Biochemist: What surface does the binder cover on our target, the exodeoxyribonuclease 7 small subunit from an unclassified Caldilineaceae bacterium?

Target: MEHNTESPTEQEQLPFEEAIRRLEQVVKDLESGDKTLDEALALYEEGKKLSALCDRYLQQAELKLKQWDDDATEVVDSYAEDTPI

Starting antibody Fv: VH: QVQLQQSGPELVRPGVSVKISCKGSGYNSTNEEMHWVKQSHAESLEWIGVILPDDGLKNYNQKFKDKATMTVDISSSTAYLELARLTSEDSAIYYCARSDYYSSVLAYWGQGTLVTVSS VL: DIVMTQTPKFLLVSAGDKVTITCKASQSIRPFVTWYQQKPGQSPKLLIYYGTNRGAGVPDRFTGSGYGTDFTFTISTVQAEDLAVYFCQQSYSTDYTFGGGTKVEIK

This is the structural model for those sequences.
Amino acid sequence: MEHNTESPTEQEQLPFEEAIRRLEQVVKDLESGDKTLDEALALYEEGKKLSALCDRYLQQAELKLKQWDDDATEVVDSYAEDTPI
Amino acid sequence: QVQLQQSGPELVRPGVSVKISCKGSGYNSTNEEMHWVKQSHAESLEWIGVILPDDGLKNYNQKFKDKATMTVDISSSTAYLELARLTSEDSAIYYCARSDYYSSVLAYWGQGTLVTVSS
Amino acid sequence: DIVMTQTPKFLLVSAGDKVTITCKASQSIRPFVTWYQQKPGQSPKLLIYYGTNRGAGVPDRFTGSGYGTDFTFTISTVQAEDLAVYFCQQSYSTDYTFGGGTKVEIK
């Protein structure tokens, strides 16, 4: 893999499932009990970033569901739907 | 380096609309949220809403839903905030802000755009 | 909407003093609180995110703590350059809200 000075514009697209998998691995590695303090601190920092990323994905999913619910409510209001037909 | 450059100050009369721009630079992102924040005075920050460029999702603070319209032009990395039917209550500094990739934390802020509504 | 009640509204302190600002959320927001500093004439600047994490380049004298509803922001040894308005903000819900701000002045 080519390495250069790290650029703030280079992005690694980490899908939700991979973020969850990596977070689970961080937890397992911390639980193993064979890490130095420095290694444990690095794993803890990585775990915080992955947890934040997972929460961001869940918040974005919630936003999408809110949009769909708002769209569905608008249709119902315009029709003035009563009890189920 | 991430930088957000906003359009210049606006002095307008009541009843018109204004459109503020926020151009991003120093990053290459398709998944980063753009937020807008109103500051009426030194101790008053109000979140206006967020727009996600990739899928066009928008979420507005209910207070601003009939006042503000957020759009984005992905090709120019420019976000827009349009404020309709301006009144003196709309006089404020308006900021754009972006979350970083890992969180919904407003890590990067534009310089602000002063909107003054006067008769 | 999640209400962020920020206290105090105003602090007048001497250089070297400890500054403590609190935010209370109207419901649990887990650690999803962010603290901003806004110096006169400037945009807000991120200091602390997710309750305790210092932003890039933020000096060690700025710390945050708390979880759930009660959050604390501390400047351990305030300096003249720390004159600013400080805000808390929650990002737990999809509708962000800010605290009312705390103006810190240095005498």

Structural biologist: A helical stretch and a loop near the N-terminus. The structures and binding effects here, however believable, are computed rather than measured. Numbering is sequential along each chain, and each mutant is compared with the template, the best design so far.

Biochemist: The starting Fv has no reliable pose, so its contacts are unknown. Is heavy-chain Asn31Asp + Ser103Glu with light-chain Ser93Gly predicted to bind more strongly or more weakly?

Structural biologist: More weakly. The pose remains uncertain, so contacts cannot explain why.

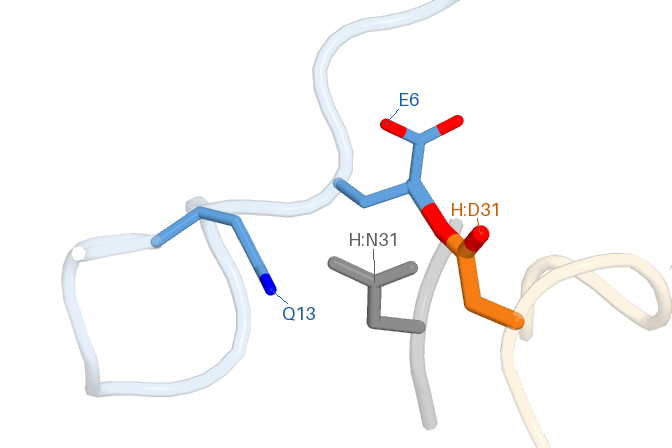
Heavy-chain Asn31Asp near target Glu6 and Gln13, with the old side chain gray, the new one orange and target residues blue. Each close-up shows one of several predicted models, with close polar atoms joined by dashes; the text counts only contacts that most of the models share.

Biochemist: Does heavy-chain Ser104Glu with light-chain Asp95Trp, also without known contacts, leave predicted binding unchanged?

Structural biologist: No, it goes down, again without a trustworthy pose.

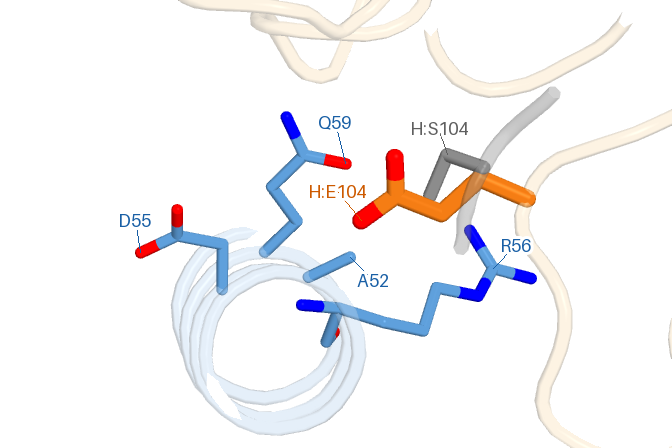
Heavy-chain Ser104Glu with target Ala52, Asp55, Arg56 and Gln59.

Biochemist: Is heavy-chain Asn28Asp + Leu57Tyr + Tyr102Lys, at three equally unplaced positions, likely to hurt?

Structural biologist: Yes, it is predicted to. No dependable interface emerges, and the starting Fv remains the template.

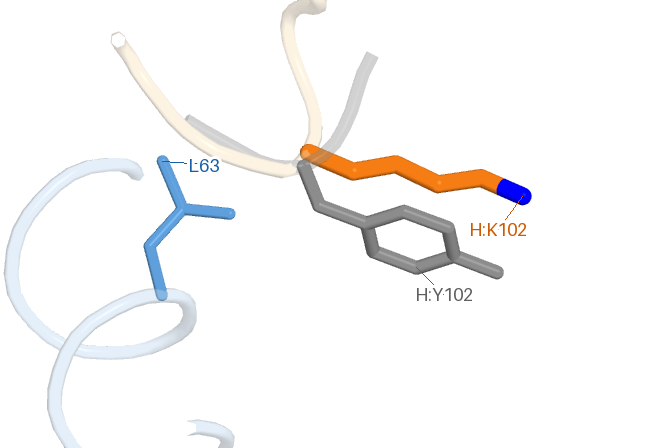
Heavy-chain Tyr102Lys near target Leu63, with the old binder laid onto the new pose.

Biochemist: Does heavy-chain Ser99Gln with light-chain Pro31Phe + Asn53Asp, none with established partners, tighten or loosen the modelled complex?

Structural biologist: It tightens it, and a credible pose appears. Heavy-chain Gln99 rests against target Arg56. Light-chain Phe31 lies on target Lys48 and Ala52, while light-chain Asp53 forms a salt bridge with that lysine. A ring against the lysine's hydrocarbon stem and an acid at its tip plausibly anchor the Fv. This becomes the template.

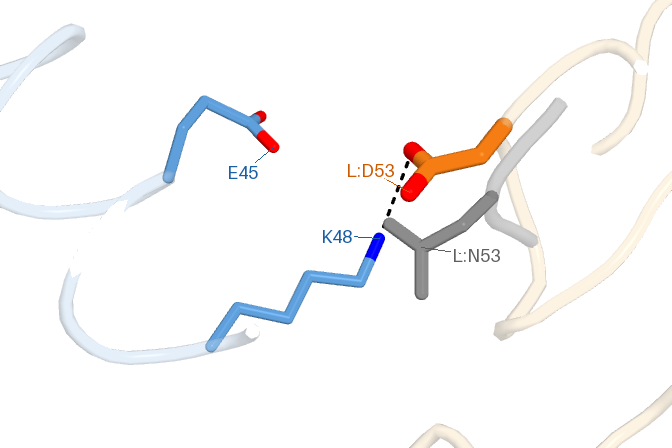
Light-chain Asn53Asp with target Glu45 and Lys48.

Biochemist: Take heavy-chain Tyr102Leu with light-chain Asp53Glu + Ser91Leu. The old residues respectively touch target Glu12, pair with Lys48 and make a backbone hydrogen bond with Gln59. Does predicted binding rise?

Structural biologist: No, it falls. The leucines only graze target Leu53 and Gln59. Light-chain Glu53 loses the salt bridge and sits near target Glu45, so the longer acid may trade attraction for repulsion.

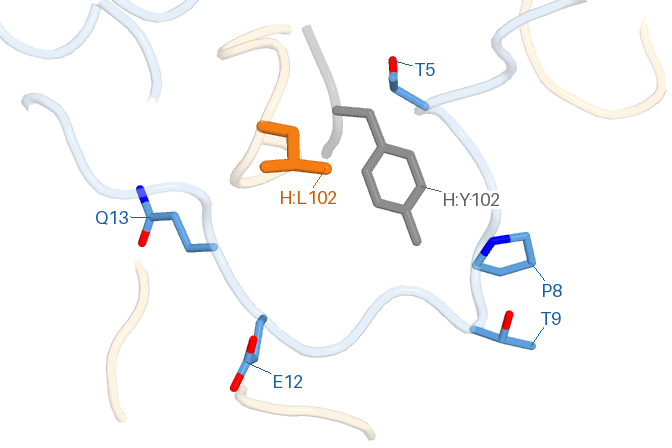
Heavy-chain Tyr102Leu with target Pro8, Thr9, Glu12 and Gln13.

Biochemist: Heavy-chain Glu33 hydrogen-bonds to target Gln60, heavy-chain Asn59 touches target Leu63, and light-chain Phe31 covers target Lys48 and Ala52. Is heavy-chain Glu33Leu + Asn59Asp with light-chain Phe31Met a stronger or weaker binder?

Structural biologist: Much weaker, by prediction, and the pose becomes unreliable. Losing a hydrogen bond and a flat ring together could be responsible.

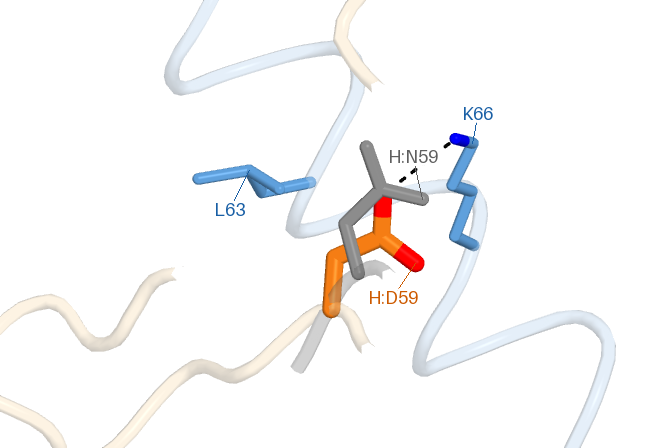
Heavy-chain Asn59Asp with target Leu63 and Lys66.

Biochemist: Does heavy-chain Ser103Asp with light-chain Arg30Tyr + Thr94Ser leave binding unchanged? On the target, the serine brushes Arg56, the arginine bonds to Ser51 and Asp55, and the threonine meets Gln59, Glu62 and Leu63.

Structural biologist: Yes, predicted binding is about the same, so the template stays. Light-chain Tyr30 has no lasting contact, and light-chain Ser94 keeps only target Leu63. A new backbone hydrogen bond between heavy-chain Asp103 and target Arg56 may compensate.

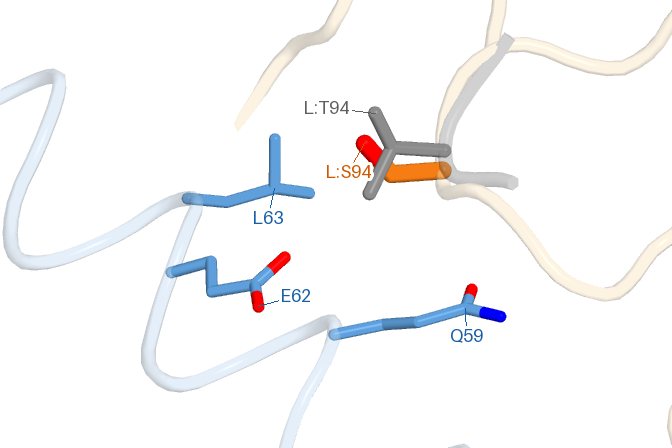
Light-chain Thr94Ser with target Gln59, Glu62 and Leu63.

Biochemist: Would heavy-chain Asp55Asn + Leu57Tyr with light-chain Ser93Thr hurt? The aspartate pairs with target Lys64, the leucine lies across target Leu63, Lys64 and Gln67, and the serine skims target Gln59.

Structural biologist: It is predicted to hurt. Neutral heavy-chain Asn55 loses the salt bridge, heavy-chain Tyr57 keeps only target Gln67, and heavy-chain Leu52 leaves target Gln60. The threonine changes little. The lost charge pair and poorer packing probably both matter.

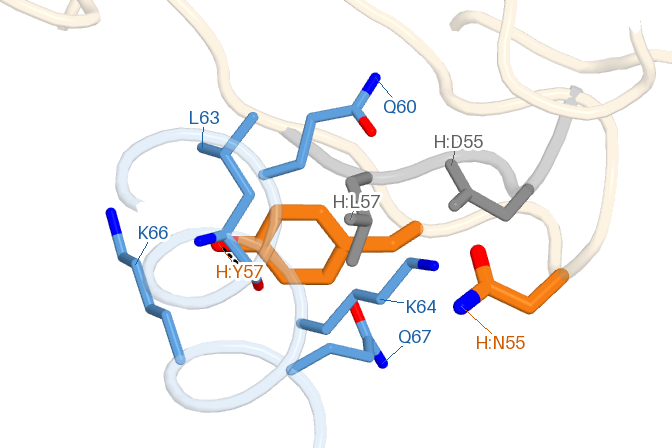
Heavy-chain Leu57Tyr + Asp55Asn with target Leu63, Lys64 and Gln67.

Biochemist: Does heavy-chain Leu57Ile with light-chain Thr94Ile tighten or loosen the model? The leucine spans target Leu63, Lys64 and Gln67, and the threonine spans target Gln59, Glu62 and Leu63.

Structural biologist: It tightens it, giving a new template. Heavy-chain Ile57 keeps target Leu63 and Lys64, light-chain Ile94 keeps all its partners, and heavy-chain Ser103 gains a backbone hydrogen bond with target Arg56. Isoleucine retains threonine's branching but adds hydrocarbon, which likely suits target Leu63.

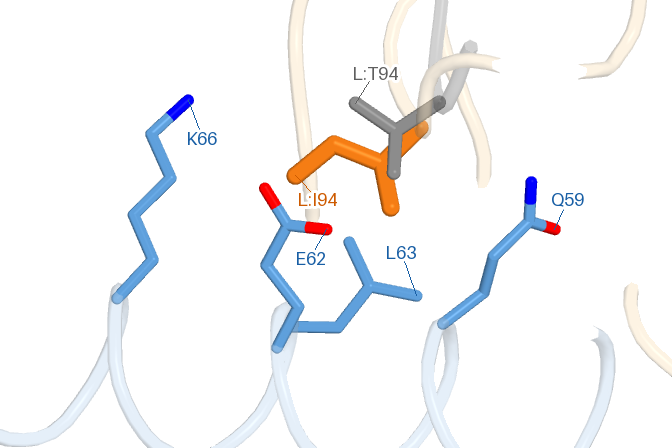
Light-chain Thr94Ile with target Gln59, Glu62, Leu63 and Lys66.

Biochemist: Consider heavy-chain Tyr102Glu with light-chain Phe31Tyr + Phe32Lys. These rings now contact target Leu53, Lys48 and Ala52, and Ala52 and Asp55, respectively. Does predicted binding rise?

Structural biologist: No, it falls steeply. Light-chain Lys32 pairs with target Asp55, but the other new residues make only glancing contacts. The pose moves, and light-chain Arg30 and heavy-chain Ser103 lose their bonds. One new salt bridge apparently cannot cover those losses.

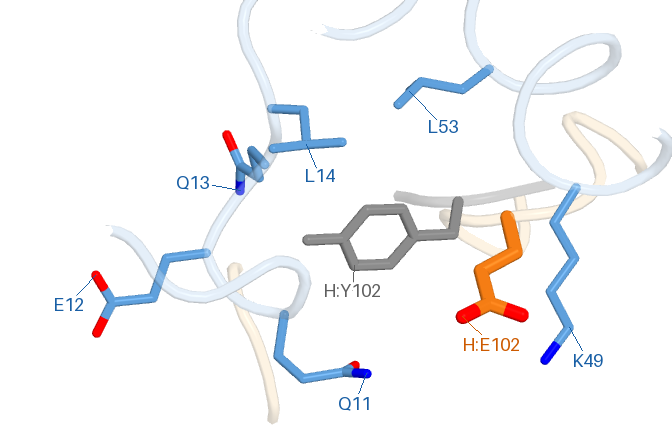
Heavy-chain Tyr102Glu with target Gln11, Gln13, Lys49 and Leu53.

Biochemist: Is light-chain Tyr50Met + Ile94Asn stronger or weaker? The tyrosine lies on target Lys48 and Ala52, with a backbone hydrogen bond to the lysine, and the isoleucine covers target Gln59, Glu62 and Leu63.

Structural biologist: Weaker in the prediction. Methionine keeps those contacts and adds target Lys49, while asparagine hydrogen-bonds to target Glu62. However, the Fv shifts, pulling heavy-chain Leu52 off target Leu63 and light-chain Phe31 off target Ala52. That lost packing may outweigh the gains.

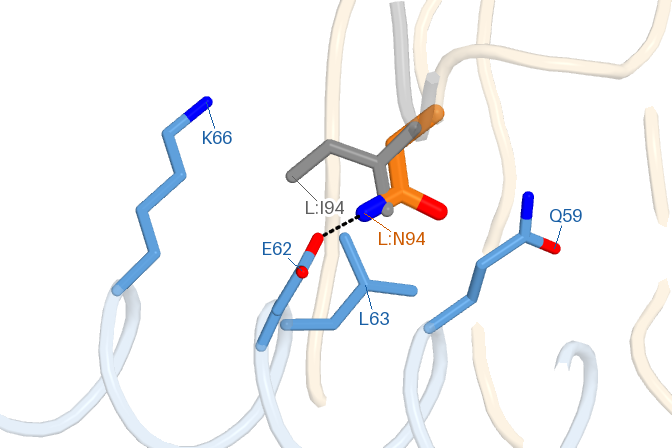
Light-chain Ile94Asn with target Gln59, Glu62, Leu63 and Lys66.

Biochemist: Does heavy-chain Tyr102Gln with light-chain Phe31Leu leave binding unchanged? The tyrosine rests on target Leu53, the phenylalanine on target Lys48 and Ala52.

Structural biologist: No, predicted binding drops sharply. The glutamine hardly reaches the target, the leucine keeps only target Lys48, and light-chain Tyr50 loses its bond to that lysine. The broad rings seem to fill space that these replacements cannot.

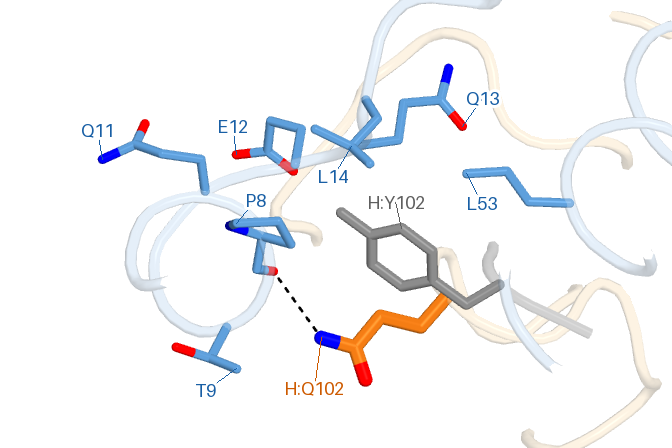
Heavy-chain Tyr102Gln with target Thr9, Gln13 and Leu53.

Biochemist: Is light-chain Tyr50His + Tyr92Phe + Ile94Gln likely to hurt? The tyrosines make backbone hydrogen bonds with target Lys48 and Gln59, the first also touching Ala52. The isoleucine spans target Gln59, Glu62 and Leu63.

Structural biologist: Yes, in the model. Both backbone bonds survive, and the glutamine adds hydrogen bonds to target Gln59 and Glu62. But the histidine misses target Ala52, the pose moves, and heavy-chain Ser103 releases target Arg56. Extra hydrogen bonds may gain little when water must be displaced to make them.

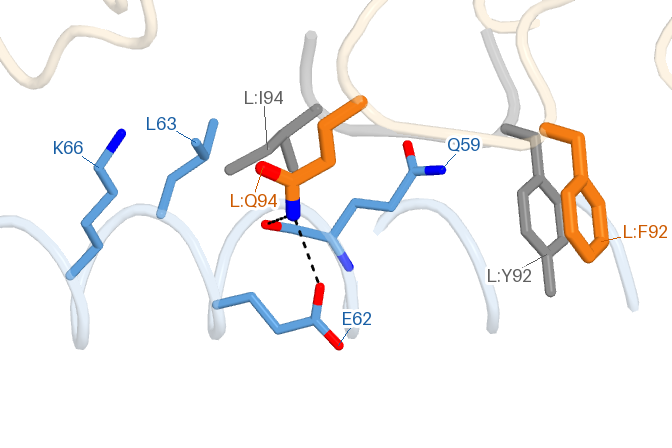
Light-chain Ile94Gln + Tyr92Phe with target Gln59, Glu62 and Leu63.

Biochemist: Does heavy-chain Asn31Asp + Glu33Asp + Ser103Thr tighten or loosen the complex? The first two now only brush target Arg56 and nearby residues, while the serine has its backbone bond with that arginine.

Structural biologist: Neither; the modelled strength is about equal, and the template stands. In a shifted pose, heavy-chain Asp33 forms a salt bridge with target Arg56, while the other two lose contact. Gain and loss may cancel.

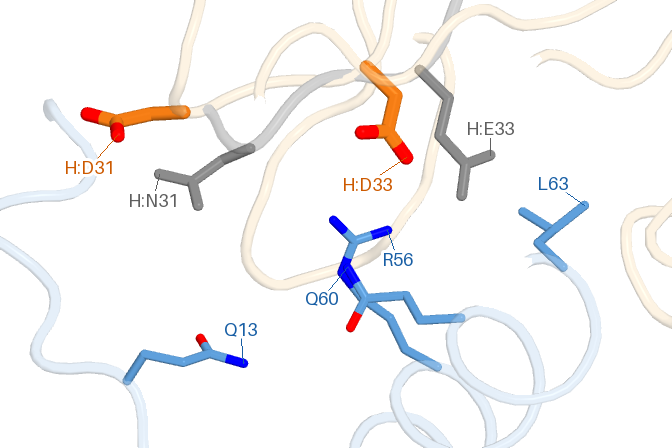
Heavy-chain Glu33Asp + Asn31Asp with target Gln13, Arg56 and Gln60.

Biochemist: Does predicted binding rise after light-chain Phe32Asp + Ile94Tyr? The phenylalanine touches target Ala52 and Asp55, the isoleucine target Gln59, Glu62 and Leu63.

Structural biologist: No, it falls a long way. The new aspartate faces target Asp55, and the tyrosine loses target Glu62. The Fv moves, costing light-chain Arg30 its bond to target Ser51 and light-chain Phe31 its contact with target Ala52. Repulsion between the acids is a likely contributor.

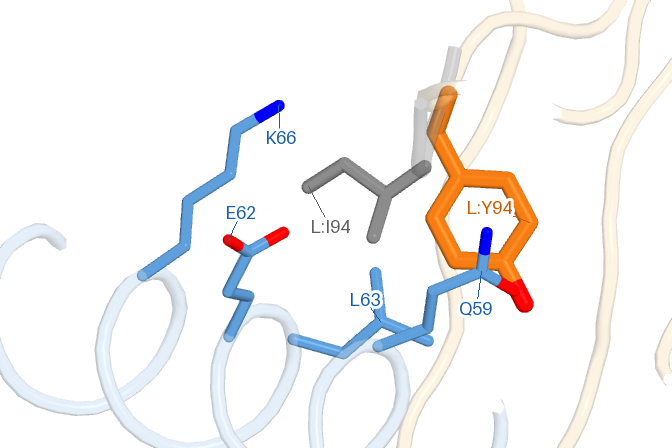
Light-chain Ile94Tyr with target Gln59, Glu62, Leu63 and Lys66.

Biochemist: Is light-chain Ser91Asn + Ser93Leu stronger or weaker? The first serine has a backbone hydrogen bond with target Gln59, which the second grazes.

Structural biologist: The prediction is far weaker. Those contacts persist, but light-chain Ile94 comes off target Gln59 and Glu62. Larger side chains may distort this loop.

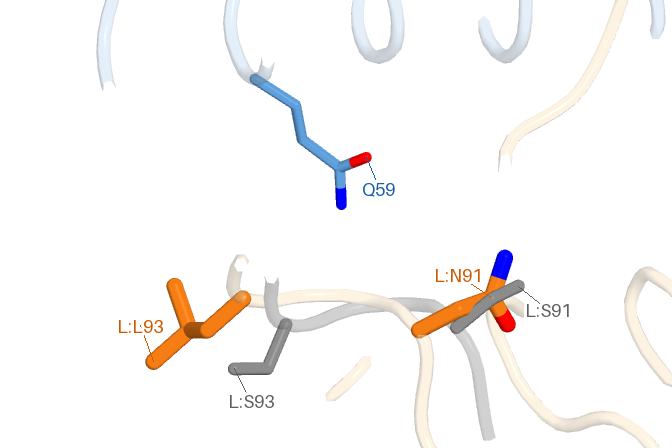
Light-chain Ser91Asn + Ser93Leu with target Gln59.

Biochemist: Does heavy-chain Ser103Glu + Val105Tyr with light-chain Phe32His leave binding unchanged? The serine has a backbone bond with target Arg56, the valine has no steady partner, and the phenylalanine touches target Ala52 and Asp55.

Structural biologist: No, predicted binding goes up, and this becomes the template. The glutamate keeps the backbone bond, and the tyrosine makes no stable contact. The histidine both rests on and hydrogen-bonds to target Asp55, and as the pose adjusts, light-chain Phe31 gains target Ser51. A ring that donates a hydrogen bond plausibly suits the acid, though the credit is shared.

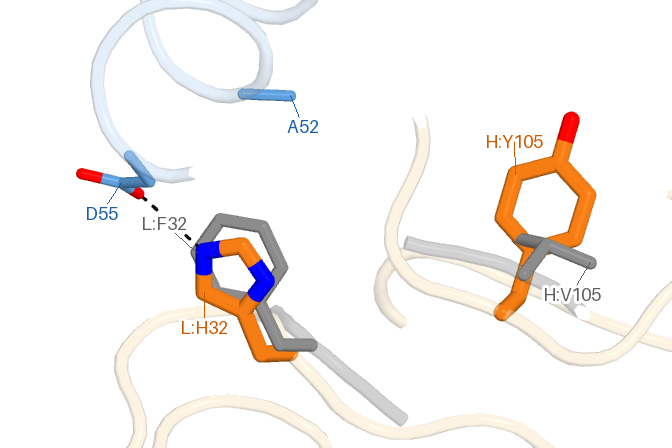
Light-chain Phe32His and heavy-chain Val105Tyr with target Ala52 and Asp55.

Biochemist: Would heavy-chain Glu33Asp + Ser104Thr + Ala107Asp hurt? The glutamate now pairs with target Arg56, the serine lies against that arginine, and the alanine has no lasting contact.

Structural biologist: No, it is predicted to help, and it is kept. The edited positions retain their contacts, so these don't explain the gain. Elsewhere, target Gln59 loses its bond with light-chain Tyr92 but gains hydrogen bonds with heavy-chain Gln99 and light-chain Ser93 and Tyr96, perhaps through subtle loop rearrangement.

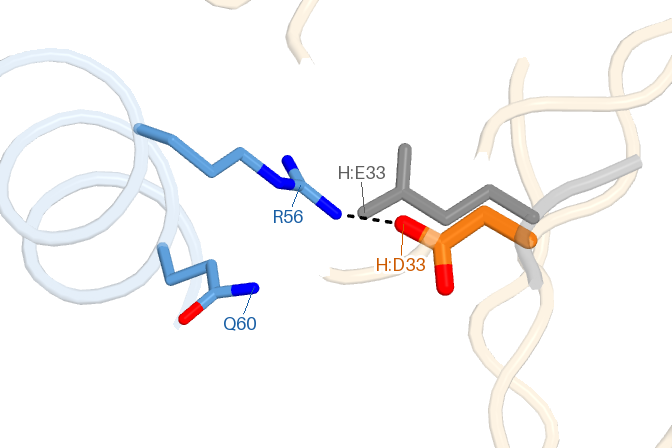
Heavy-chain Glu33Asp with target Arg56 and Gln60.

Biochemist: Which design is best overall?

Structural biologist: That last mutant, which has a well-defined modelled interface and far better predicted binding than the start.

Its sequence: VH: QVQLQQSGPELVRPGVSVKISCKGSGYNSTNEDMHWVKQSHAESLEWIGVILPDDGIKNYNQKFKDKATMTVDISSSTAYLELARLTSEDSAIYYCARQDYYETYLDYWGQGTLVTVSS VL: DIVMTQTPKFLLVSAGDKVTITCKASQSIRFHVTWYQQKPGQSPKLLIYYGTDRGAGVPDRFTGSGYGTDFTFTISTVQAEDLAVYFCQQSYSIDYTFGGGTKVEIK

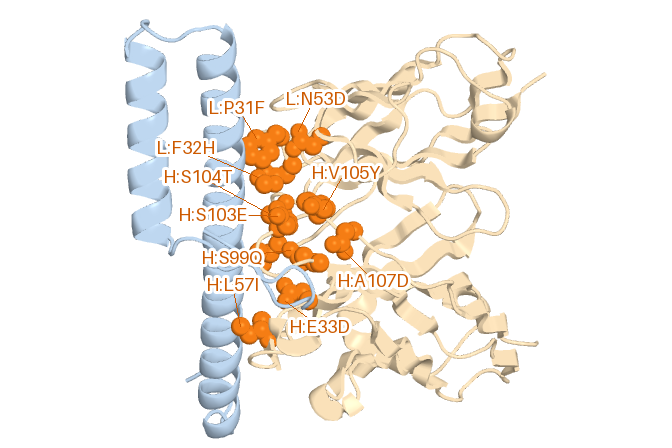
The whole final complex, with the target pale blue, the binder pale orange and side chains that differ from the start as orange spheres.

Biochemist: What does this target want from a binder?

Structural biologist: No edit is tested alone, so these are patterns the predictions favor. Around target Lys48 and Ala52, they favor light-chain Phe31 and Tyr50 beside a short acid, light-chain Asp53. Target Asp55 suits light-chain Arg30 and His32. Target Arg56 takes an acid at heavy-chain 33 and backbone bonds with heavy-chain 101 and 103, while heavy-chain Tyr102 covers target Leu53 and Tyr57. Target Gln59 suits hydrogen-bonding partners, including the small light-chain serines 91 and 93. Target Leu63 favors branched hydrocarbon: heavy-chain Leu52 and Ile57 and light-chain Ile94.

The predictions argue against acids facing target Glu45 or Asp55, bulk at light-chain 91 and 93, an amide or large ring at light-chain 94, and replacing light-chain Phe31 or heavy-chain Tyr102, even when the same mutant gains a salt bridge.